# Reshaping a four-helix minibinder against an MntA-family antitoxin, one variant at a time

The surface covered by this binder has three parts: a greasy, aromatic patch on a helix, an acidic strand edge beside it, and a long helix near the end of the chain that offers both nonpolar and polar side chains. It belongs to the type VII toxin-antitoxin system MntA family adenylyltransferase antitoxin from Cyanophyceae, possibly as one domain of a longer protein. The binder is a 74-residue minibinder of four helices.

Target sequence: MSNFLGLQVDLERLLHEIPYLKMLILFGSRARGDTHSNSDWDFAVLYNEELRRQTVEGFGWFRDIGIIGDCLNLNSDKIDVVEIERCSELMAHHIARDGKLIYEQEPGLFEDFKKENILSQKTIDDIIRESRSQVYQFLQKQGL

Starting binder sequence: MDILEEFREYAEEILESDEEITESSIRKLFKKVRWYLSKEIIQEFLDFLLALFEKNGIDPSVLREQAKELLEVI

Predicted complex (target, then binder):
């Protein structure tokens, strides 16, 4: 059992139950240090997808949330898990900017992720503008 | 597996539980949308959520309110 930012982490159990885990990152308000007692614990993961398919059948969001909660002694209602290879470009940027590494299978994985996913402010602004435009267009189309 | 299909399964589990649909249930759905929402699939996510809300008897105006909050975190 190790201690990470006040969080107890049972890495041996975690890797036993999620053997396809390549990287575990804490991000969001808990990583930034601007938390409140009711703030969620936001985790990002990188998986070995080939091994995952051989190990787990079906949809994994609930399974992995439960296992991570148990291994970190957190209520699963207070955590969330995002897969960095499947999340949006903007979310990957936030994880790269704010993330604190808990585990990486091989040295350099986290640094490579950060190098590949930090966006310029102009790119961020363009993504936000386009996304907002699409949401507003949808709402207007539906009379909402 | 396609991310929209995985989200569909997640959303169905959240909304079809034995418990009453709550603000917390809806907030969980939009938290997941926020993390996977990209400009290429925004319309598909929102269309799916609207249909899911109608199927479960949720007032469509809830979609408007939650979508505006989503814009604040994008």
């Amino acid at each position: 059992m190790s201690n990470f930012l006040g969080l107890q982490v049972d890495l041996e159990r975690l890797l036993h139950e999620i053997p396809y885990l390549k990287m575990l990152i804490l991000f969001g308000s808990r990583a930034r240090g601007d938390t409140h007692s009711n703030s969620d614990w936001d985790f990002a993961v990188l998986y070995n997808e080939e091994l995952r398919r051989q190990t787990v059948e079906g949809f994994g969001w609930f399974r992995d949330i439960g296992i991570i909660g148990d291994c970190l002694n957190l209520n699963s209602d207070k955590i969330d898990v995002v897969e960095i290879e499947r999340c949006s470009e903007l979310m990957a940027h936030h994880i790269a900017r704010d993330g604190k590494l808990i585990y990486e299978q091989e040295p350099g994985l986290f640094e490579d992720f950060k190098k590949e996913n930090i966006l310029s402010q102009k790119t961020i602004d363009d993504i936000i503008r386009e996304s907002r435009s699409q949401v507003y267009q949808f709402l207007q189309k539906q009379g909402l | 597996m396609d991310i929209l299909e995985e989200f569909r399964e997640y959303a169905e589990e959240i909304l079809e539980s034995d418990e009453e649909i709550t603000e917390s249930s809806i907030r969980k759905l939009f938290k997941k949308v926020r993390w996977y929402l990209s400009k290429e699939i925004i319309q598909e996510f929102l269309d799916f959520l609207l249909a899911l809300f109608e199927k479960n008897g949720i007032d469509p105006s809830v979609l408007r309110e939650q979508a505006k909050e989503l814009l604040e975190v994008i």

All structures and binding effects described here are computed; plausible as they may be, none has been measured.

In the starting model, binder helix 1 lies against target Trp61 and Phe62, with Glu6 pairing with target Arg86. Helix 2 faces the strand, where Lys31 and Lys32 meet target Asp40, Asp42 and Asp80, while Trp35 and Tyr36 cover Val82 and its neighbors. Helices 3 and 4 run along the target's long helix, from Glu130 to Gln142. Each variant below is compared with the current lead, which at first is this starting design.

## Phe7→Met

Binder residue 7 sits on helix 1, facing the target's aromatic patch. The likely effect of Phe7→Met is that binding gets stronger, by prediction. Phe7 packs against target Trp61, and Met7 keeps that contact. Nearby, Glu6 gains a modelled hydrogen bond to Trp61 and is no longer close to the like-charged Glu83. A flexible, nonpolar methionine probably suits the aromatic surface at least as well as a rigid ring. Met7 is carried forward.

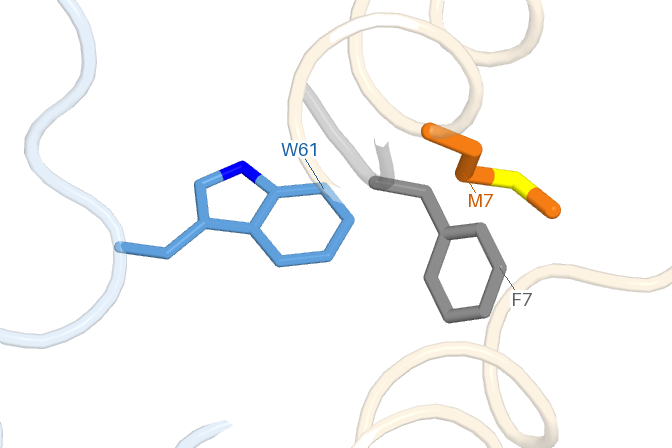
Close-up of Phe7→Met, with the old side chain gray, the new one orange and target Trp61 blue. Only one of the repeated predictions is pictured each time, with dashes for its possible hydrogen bonds; only those that persist from model to model count as bonds in the text.

## Lys28→Arg

Residue 28 lies at the start of binder helix 2. Lys28→Arg is predicted to render the binder neither more nor less potent at binding the target. In the current lead Lys28 has no lasting contact with the target, and Arg28 finds none either. The mutation keeps the positive charge, so a null result is unsurprising where nothing is engaged. The lead keeps Lys28.

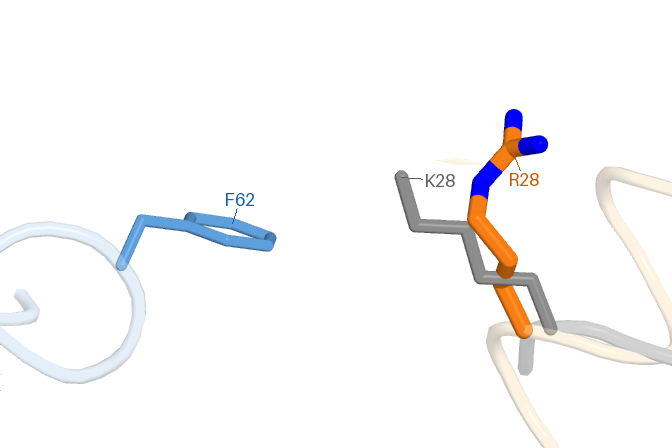
Close-up of Lys28→Arg, with target Phe62 shown.

## Lys32→Arg and Leu71→Ala

This variant changes helix 2 near the acidic strand and helix 4 near the target's long helix. Incorporating the pair is predicted to boost affinity. Lys32 packs on target Trp61 and hydrogen-bonds to the backbone of Val81; Arg32 keeps the Trp61 contact and forms a salt bridge with Asp80. Ala71 retains the backbone hydrogen bond to Arg132 and the packing on Val135 and Tyr136 that Leu71 had, giving up only its packing on Arg132. Positive charge at 32 plausibly suits Asp80, but the two mutations came together, so neither can claim the gain. Both join the lead.

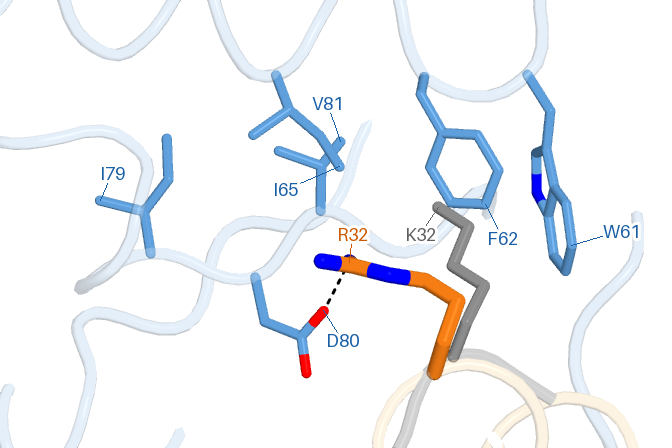
Close-up of Lys32→Arg, with target Trp61, Phe62, Ile65, Ile79, Asp80 and Val81 shown.

## Leu37→Ala

Residue 37 is in the loop after binder helix 2. Seemingly, the Leu37→Ala variant's predicted affinity for the target is about the same as that of the current lead. Both side chains make only marginal contact with target Ser88, so trimming this one probably costs the interface little. Some neighboring contacts shift: Arg32 loses its salt bridge with Asp80, while Lys31 gains one with Asp42. Leu37 stays.

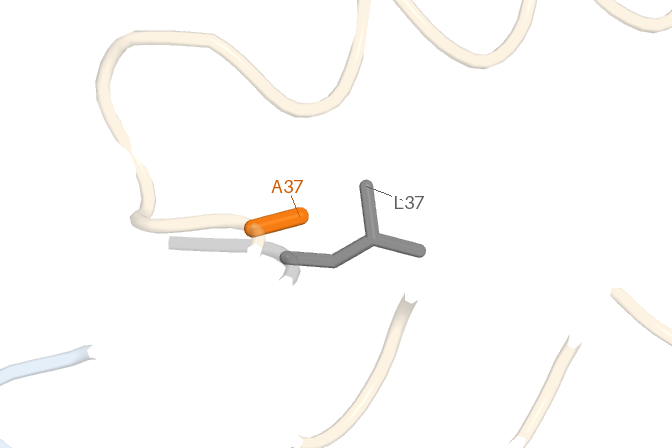
Close-up of Leu37→Ala, where no target residue is near enough to be drawn.

## Tyr36→Arg and Ile74→Thr

Tyr36 is on binder helix 2, and Ile74 is the last residue of the chain. For this pair, the predicted effect on binding is strongly unfavorable. In the lead, Tyr36 packs on target Trp61, Val82, Arg86 and Cys87 and hydrogen-bonds to the backbone of Glu83; Ile74 packs on Ser131. The variant's modelled placement is too uncertain to say what replaces these contacts. Losing the broad aromatic ring at 36 may well matter, but the pair does not separate the two mutations. Neither is kept.

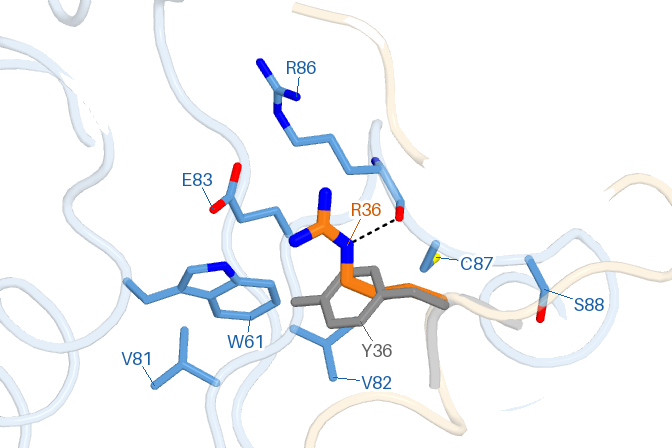
Close-up of Tyr36→Arg, with target Trp61, Val81, Val82, Glu83, Arg86, Cys87 and Ser88 shown.

## Ala71→Glu

This variant returns to position 71 on helix 4, now alanine. The likely effect of Ala71→Glu is that binding gets much weaker, according to the prediction. Ala71 packs on target Val135 and Tyr136 and makes a backbone hydrogen bond to Arg132. Glu71 packs on Arg132 but loses all three of those contacts. The probable reason is that a larger, charged side chain is a poor partner for the nonpolar Val135, even with a basic residue close by. Ala71 remains.

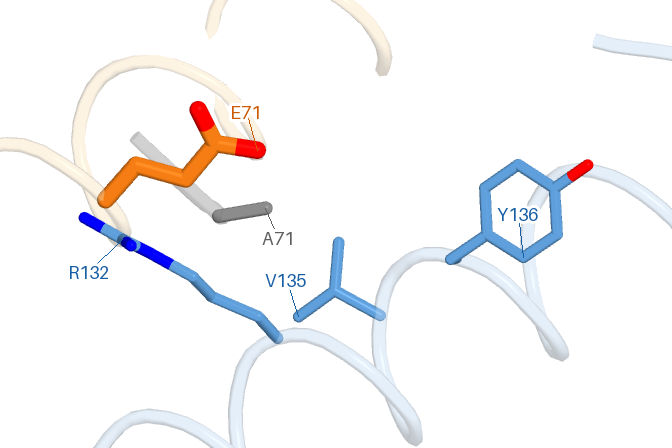
Close-up of Ala71→Glu, with target Arg132, Val135 and Tyr136 shown.

## Ser38→Asp, Gln43→Met and Glu72→Asp

These mutations fall in the loop after helix 2, on helix 3 and on helix 4. Together they are predicted to render the binder neither more nor less potent at binding the target. Gln43 hydrogen-bonds to target Gln134, Gln137 and Lys141; Met43 gives those up and packs on Gln134, Gln137 and Phe138. Asp38 hydrogen-bonds to the backbone of Glu89 but also sits near that residue's like charge. Residue 72 stays peripheral. New nonpolar packing at 43 may offset the lost polar contacts, though the combination cannot show this. The lead is unchanged.

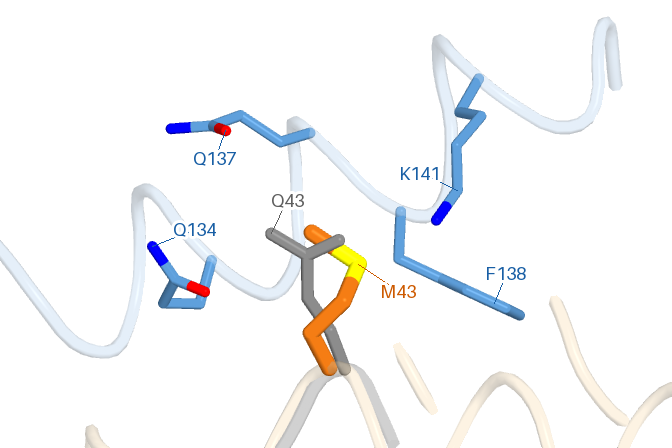
Close-up of Gln43→Met, with target Gln134, Gln137, Phe138 and Lys141 shown.

## Leu63→Met and Arg64→Gln

Both residues are on binder helix 4, by the far end of the target's long helix. Incorporating the two is predicted to leave affinity about the same. Leu63 packs on target Phe138, and Met63 does so too while also reaching Leu144. Arg64 packs on Leu139 and Leu144; Gln64 drops Leu139 but hydrogen-bonds to the backbone of Leu144. Met63 is still nonpolar, which probably helps preserve the Phe138 contact. The lead retains Leu63 and Arg64.

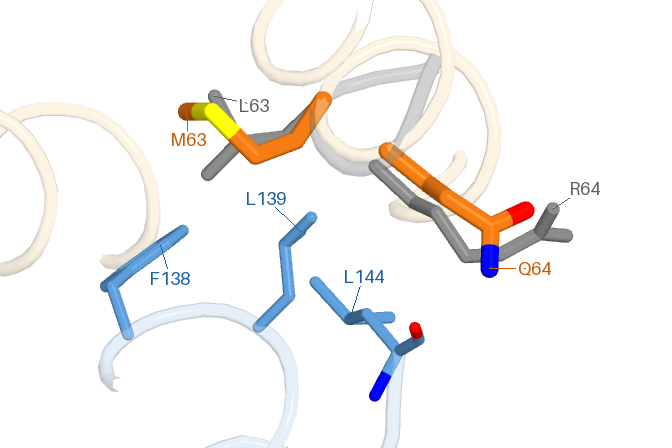
Close-up of Leu63→Met and Arg64→Gln, with target Phe138, Leu139 and Leu144 shown.

## Arg34→Tyr

Residue 34 is on helix 2, at the margin of the interface. Seemingly, the Arg34→Tyr variant's affinity for the target is about the same as the current lead's, as far as the model can tell. Arg34 makes only slight contact with target Asp80, whereas Tyr34 packs on Met91. Elsewhere, Asp47 stops packing on Phe138, while Leu70 and Ile74 pick up contacts with Val135 and Ile128. The contacts alone do not explain why these changes cancel out. Arg34 stays.

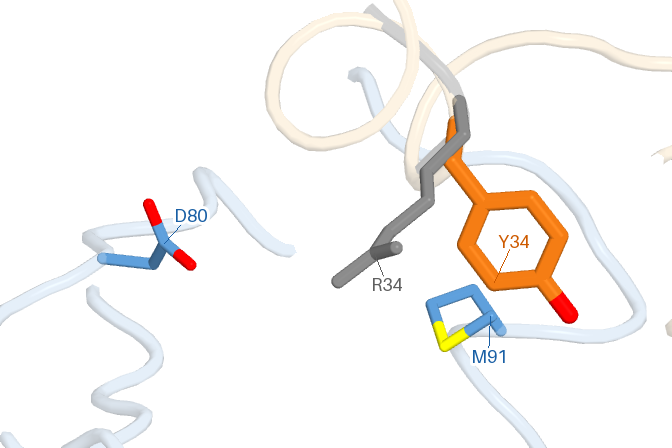
Close-up of Arg34→Tyr, with target Asp80 and Met91 shown.

## Met7→Asp and Trp35→Phe

One mutation is on helix 1 against the aromatic patch, the other on helix 2 against the strand. For the pair, the predicted effect on binding is strongly unfavorable. Met7 packs on target Trp61; Asp7 loses that and only grazes Arg86. Phe35 keeps Trp35's packing on Asp80, Val82 and Met91 and its backbone-to-backbone hydrogen bond with Ser88, but not the hydrogen bond to Asp80. A charged side chain is probably ill suited to the Trp61 surface, yet this variant cannot assign the blame. Met7 and Trp35 stay.

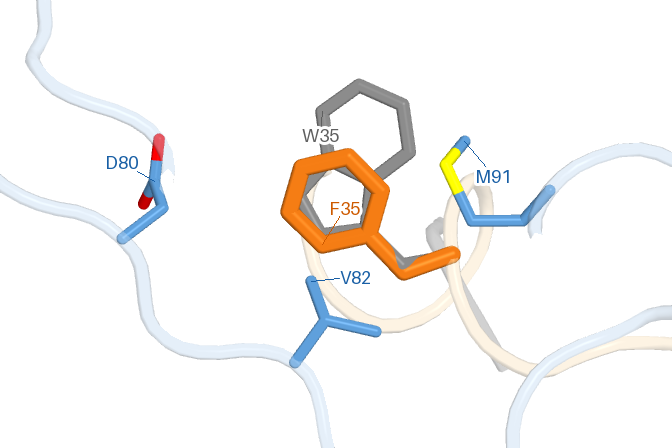
Close-up of Trp35→Phe, with target Asp80, Val82 and Met91 shown.

## Tyr10→Phe, Arg64→Leu and Ala71→Arg

Tyr10 belongs to helix 1, the other two residues to helix 4. The likely effect of this trio is that binding gets much weaker, again as a prediction. In the lead, Tyr10 packs on target Trp61 and Phe62, Arg64 on Leu139 and Leu144, and Ala71 on Val135 and Tyr136. No reliable placement emerges for the variant, so its new contacts cannot be read. Arg71 may suffer as Glu71 did, by putting a large charged group beside Val135, but the trio leaves that open. None is carried forward.

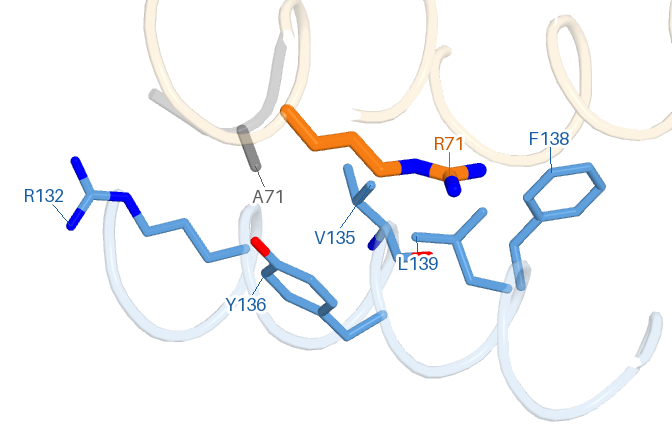
Close-up of Ala71→Arg, with the variant laid onto the earlier design's pose and target Arg132, Val135, Tyr136, Phe138 and Leu139 shown.

## Ile3→Glu, Arg32→Lys and Tyr36→Ala

This variant touches helix 1 once and helix 2 twice. The three mutations are predicted to render the binder far less potent at binding the target. Glu3 still packs on target Arg86, and Lys32 still packs on Trp61 and forms a salt bridge with Asp80. Ala36, however, is left with glancing contacts to Arg86, Cys87 and Ser88, in place of Tyr36's packing and its hydrogen bond to the Glu83 backbone. Alanine is probably too small to fill the tyrosine's role, although the mutations are not separated. The lead stands.

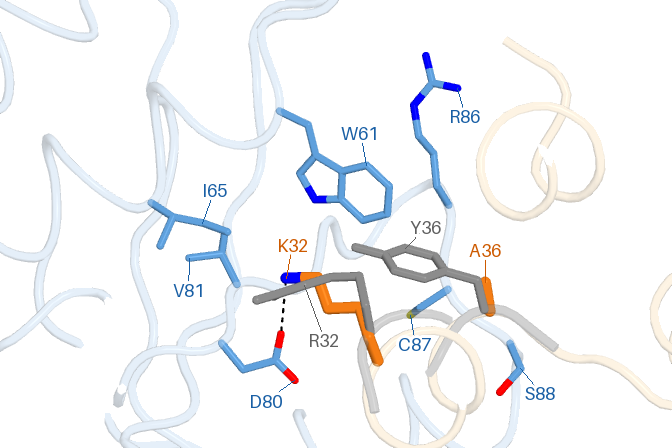
Close-up of Arg32→Lys and Tyr36→Ala, with target Trp61, Ile65, Asp80, Val81, Arg86, Cys87 and Ser88 shown.

## Pro60→Leu, Leu63→Thr and Arg64→Tyr

All three sites are on binder helix 4. Incorporating these mutations is predicted to reduce affinity greatly. Pro60 was marginal already, and Leu60 makes no steady contact. Leu63 packs on target Phe138, but Thr63 does not. Tyr64 keeps Arg64's packing on Leu144 and loses that on Leu139. The shorter, more polar threonine is a plausible weak point against Phe138, with the other two changes as possible contributors. The lead keeps all three original residues.

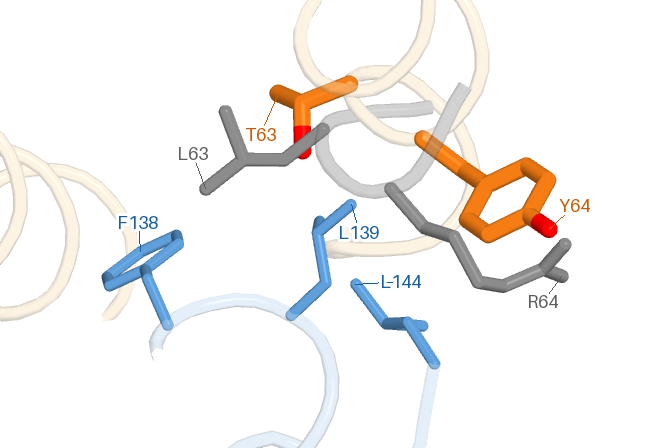
Close-up of Leu63→Thr and Arg64→Tyr, with target Phe138, Leu139 and Leu144 shown.

## Ile42→Thr

Residue 42 opens binder helix 3, over the target's long helix. Seemingly, the Ile42→Thr variant's affinity for the target is much lower than that of the current lead, by prediction. Ile42 packs on target Ser131, Gln134 and Val135; Thr42 makes only faint contact with the last two. Gln43 next door also loses its contacts with Gln134. Threonine is smaller and more polar, so it probably covers this surface less well. As a single mutation, this result belongs to position 42 alone. Ile42 stays.

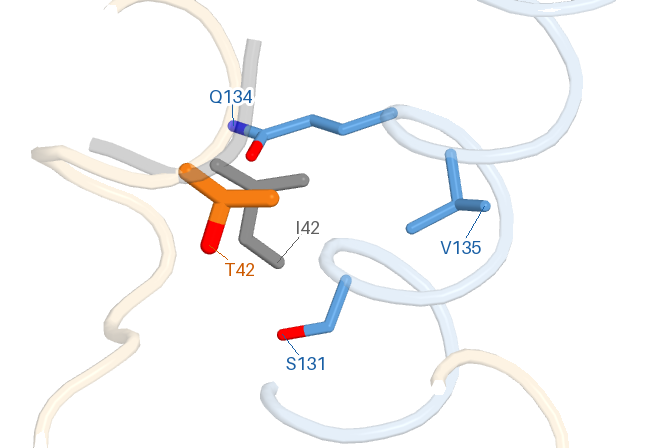
Close-up of Ile42→Thr, with target Ser131, Gln134 and Val135 shown.

## Trp35→Phe, Asp47→Asn and Lys68→Leu

These mutations sit on helices 2, 3 and 4 respectively. For the trio, the predicted effect on binding is favorable. Phe35 keeps the packing on target Asp80, Val82 and Met91 and adds Phe27, though it lacks Trp35's hydrogen bond to Asp80. Asn47 retains the Phe138 packing and the hydrogen bond to Gln142 but gives up Asp47's salt bridge with Lys141. Leu68 packs on Leu139, which Lys68 hardly reached. That nonpolar match is a reasonable source of benefit, but the credit remains shared. All three are carried forward. Phe35's presence here also makes it a less likely culprit in the earlier pairing with Asp7.

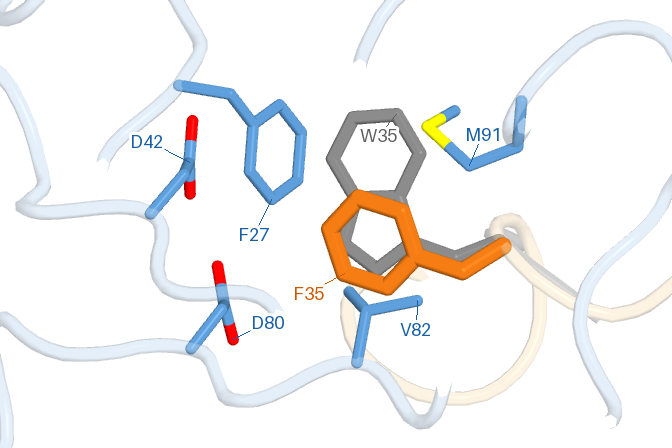
Close-up of Trp35→Phe, with target Phe27, Asp42, Asp80, Val82 and Met91 shown.

## Phe35→Leu, Ser38→Tyr and Leu46→Val

The sites are helix 2, the loop after it and helix 3. The likely effect of this trio is that binding gets much weaker, in the model's estimate. Phe35 packs on target Phe27, Asp80, Val82 and Met91, and Leu46 packs on Phe138; Ser38 is peripheral. The variant has no dependable modelled pose, so its replacement contacts are unknown. Loss of the aromatic ring at 35 may contribute, but nothing isolates it. The lead is unchanged.

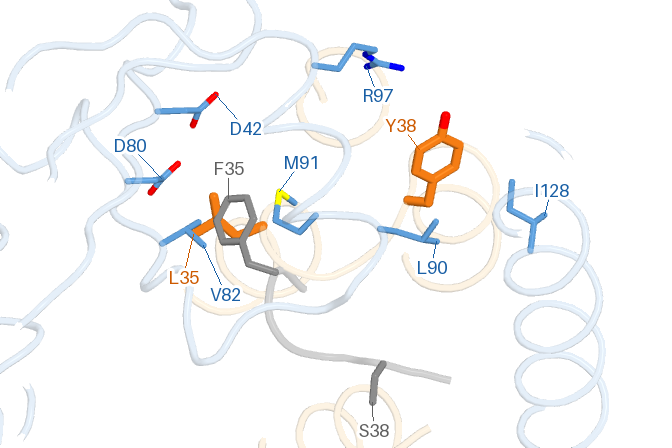
Close-up of Phe35→Leu and Ser38→Tyr, with target Asp42, Asp80, Val82, Leu90, Met91, Arg97 and Ile128 shown.

## Lys39→His, Gln43→Tyr and Leu46→Ile

These mutations run from the loop before helix 3 into that helix. Together they are predicted to render the binder far less potent at binding the target. His39 keeps packing on target Glu130 and Ser131 and gains contacts with Gln134. Tyr43 trades Gln43's hydrogen bonds for packing on Phe138, and Ile46 still packs there. Yet the unchanged Ile42 loses its packing on Ser131, Gln134 and Val135. The bulkier Tyr43 may disturb that neighbor, though the trio does not prove it. None is kept.

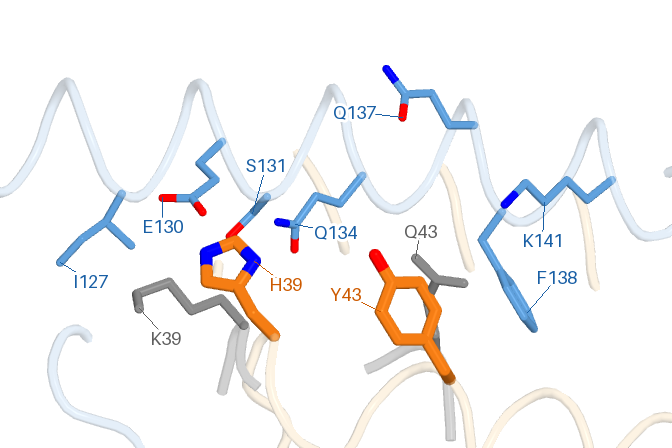
Close-up of Lys39→His and Gln43→Tyr, with target Ile127, Glu130, Ser131, Gln134, Gln137, Phe138 and Lys141 shown.

## The overall best design

The best design carries Phe7→Met, Lys32→Arg, Trp35→Phe, Asp47→Asn, Lys68→Leu and Leu71→Ala. It is predicted to bind far better than the starting design.

Final binder sequence: MDILEEMREYAEEILESDEEITESSIRKLFKRVRFYLSKEIIQEFLNFLLALFEKNGIDPSVLREQALELAEVI

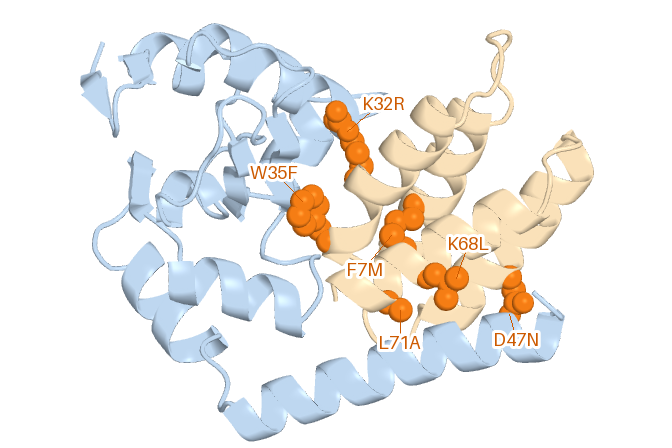
The whole final complex, target pale blue and binder pale orange, with side chains that differ from the start as orange spheres.

## What this target wants from a binder

The predictions favor a nonpolar side chain at binder position 7 against target Trp61: methionine beats phenylalanine in a direct comparison, while aspartate appears only in a much weaker pair. Position 36 looks best as tyrosine, spanning Trp61, Val82, Arg86 and Cys87; arginine and alanine both coincide with large losses, though always alongside other mutations. At 35, an aromatic residue fits the evidence, with phenylalanine present in the best design and leucine only in a failing trio. Beside Asp80, a positive charge at 32 is sensible, and either arginine or lysine can make that salt bridge.

Along the target's long helix, the clearest lesson is to keep isoleucine at 42, since threonine alone is predicted to be very costly. Position 71 favors small, uncharged alanine; glutamate alone is strongly unfavorable. Nonpolar residues suit 63 and 68, near Phe138 and Leu139. Leucine is the safer choice at 46, though its replacements were never tested alone. Position 43 appears to accept glutamine or methionine, while tyrosine there remains suspect.

Positions 28, 34 and 37 tolerate the single changes tried, so they offer little leverage. The predictions advise against placing charge against Trp61 or Val135, or shrinking the side chains that cover the central contacts. A new contact is not enough by itself: several variants gain one and are predicted to bind no better.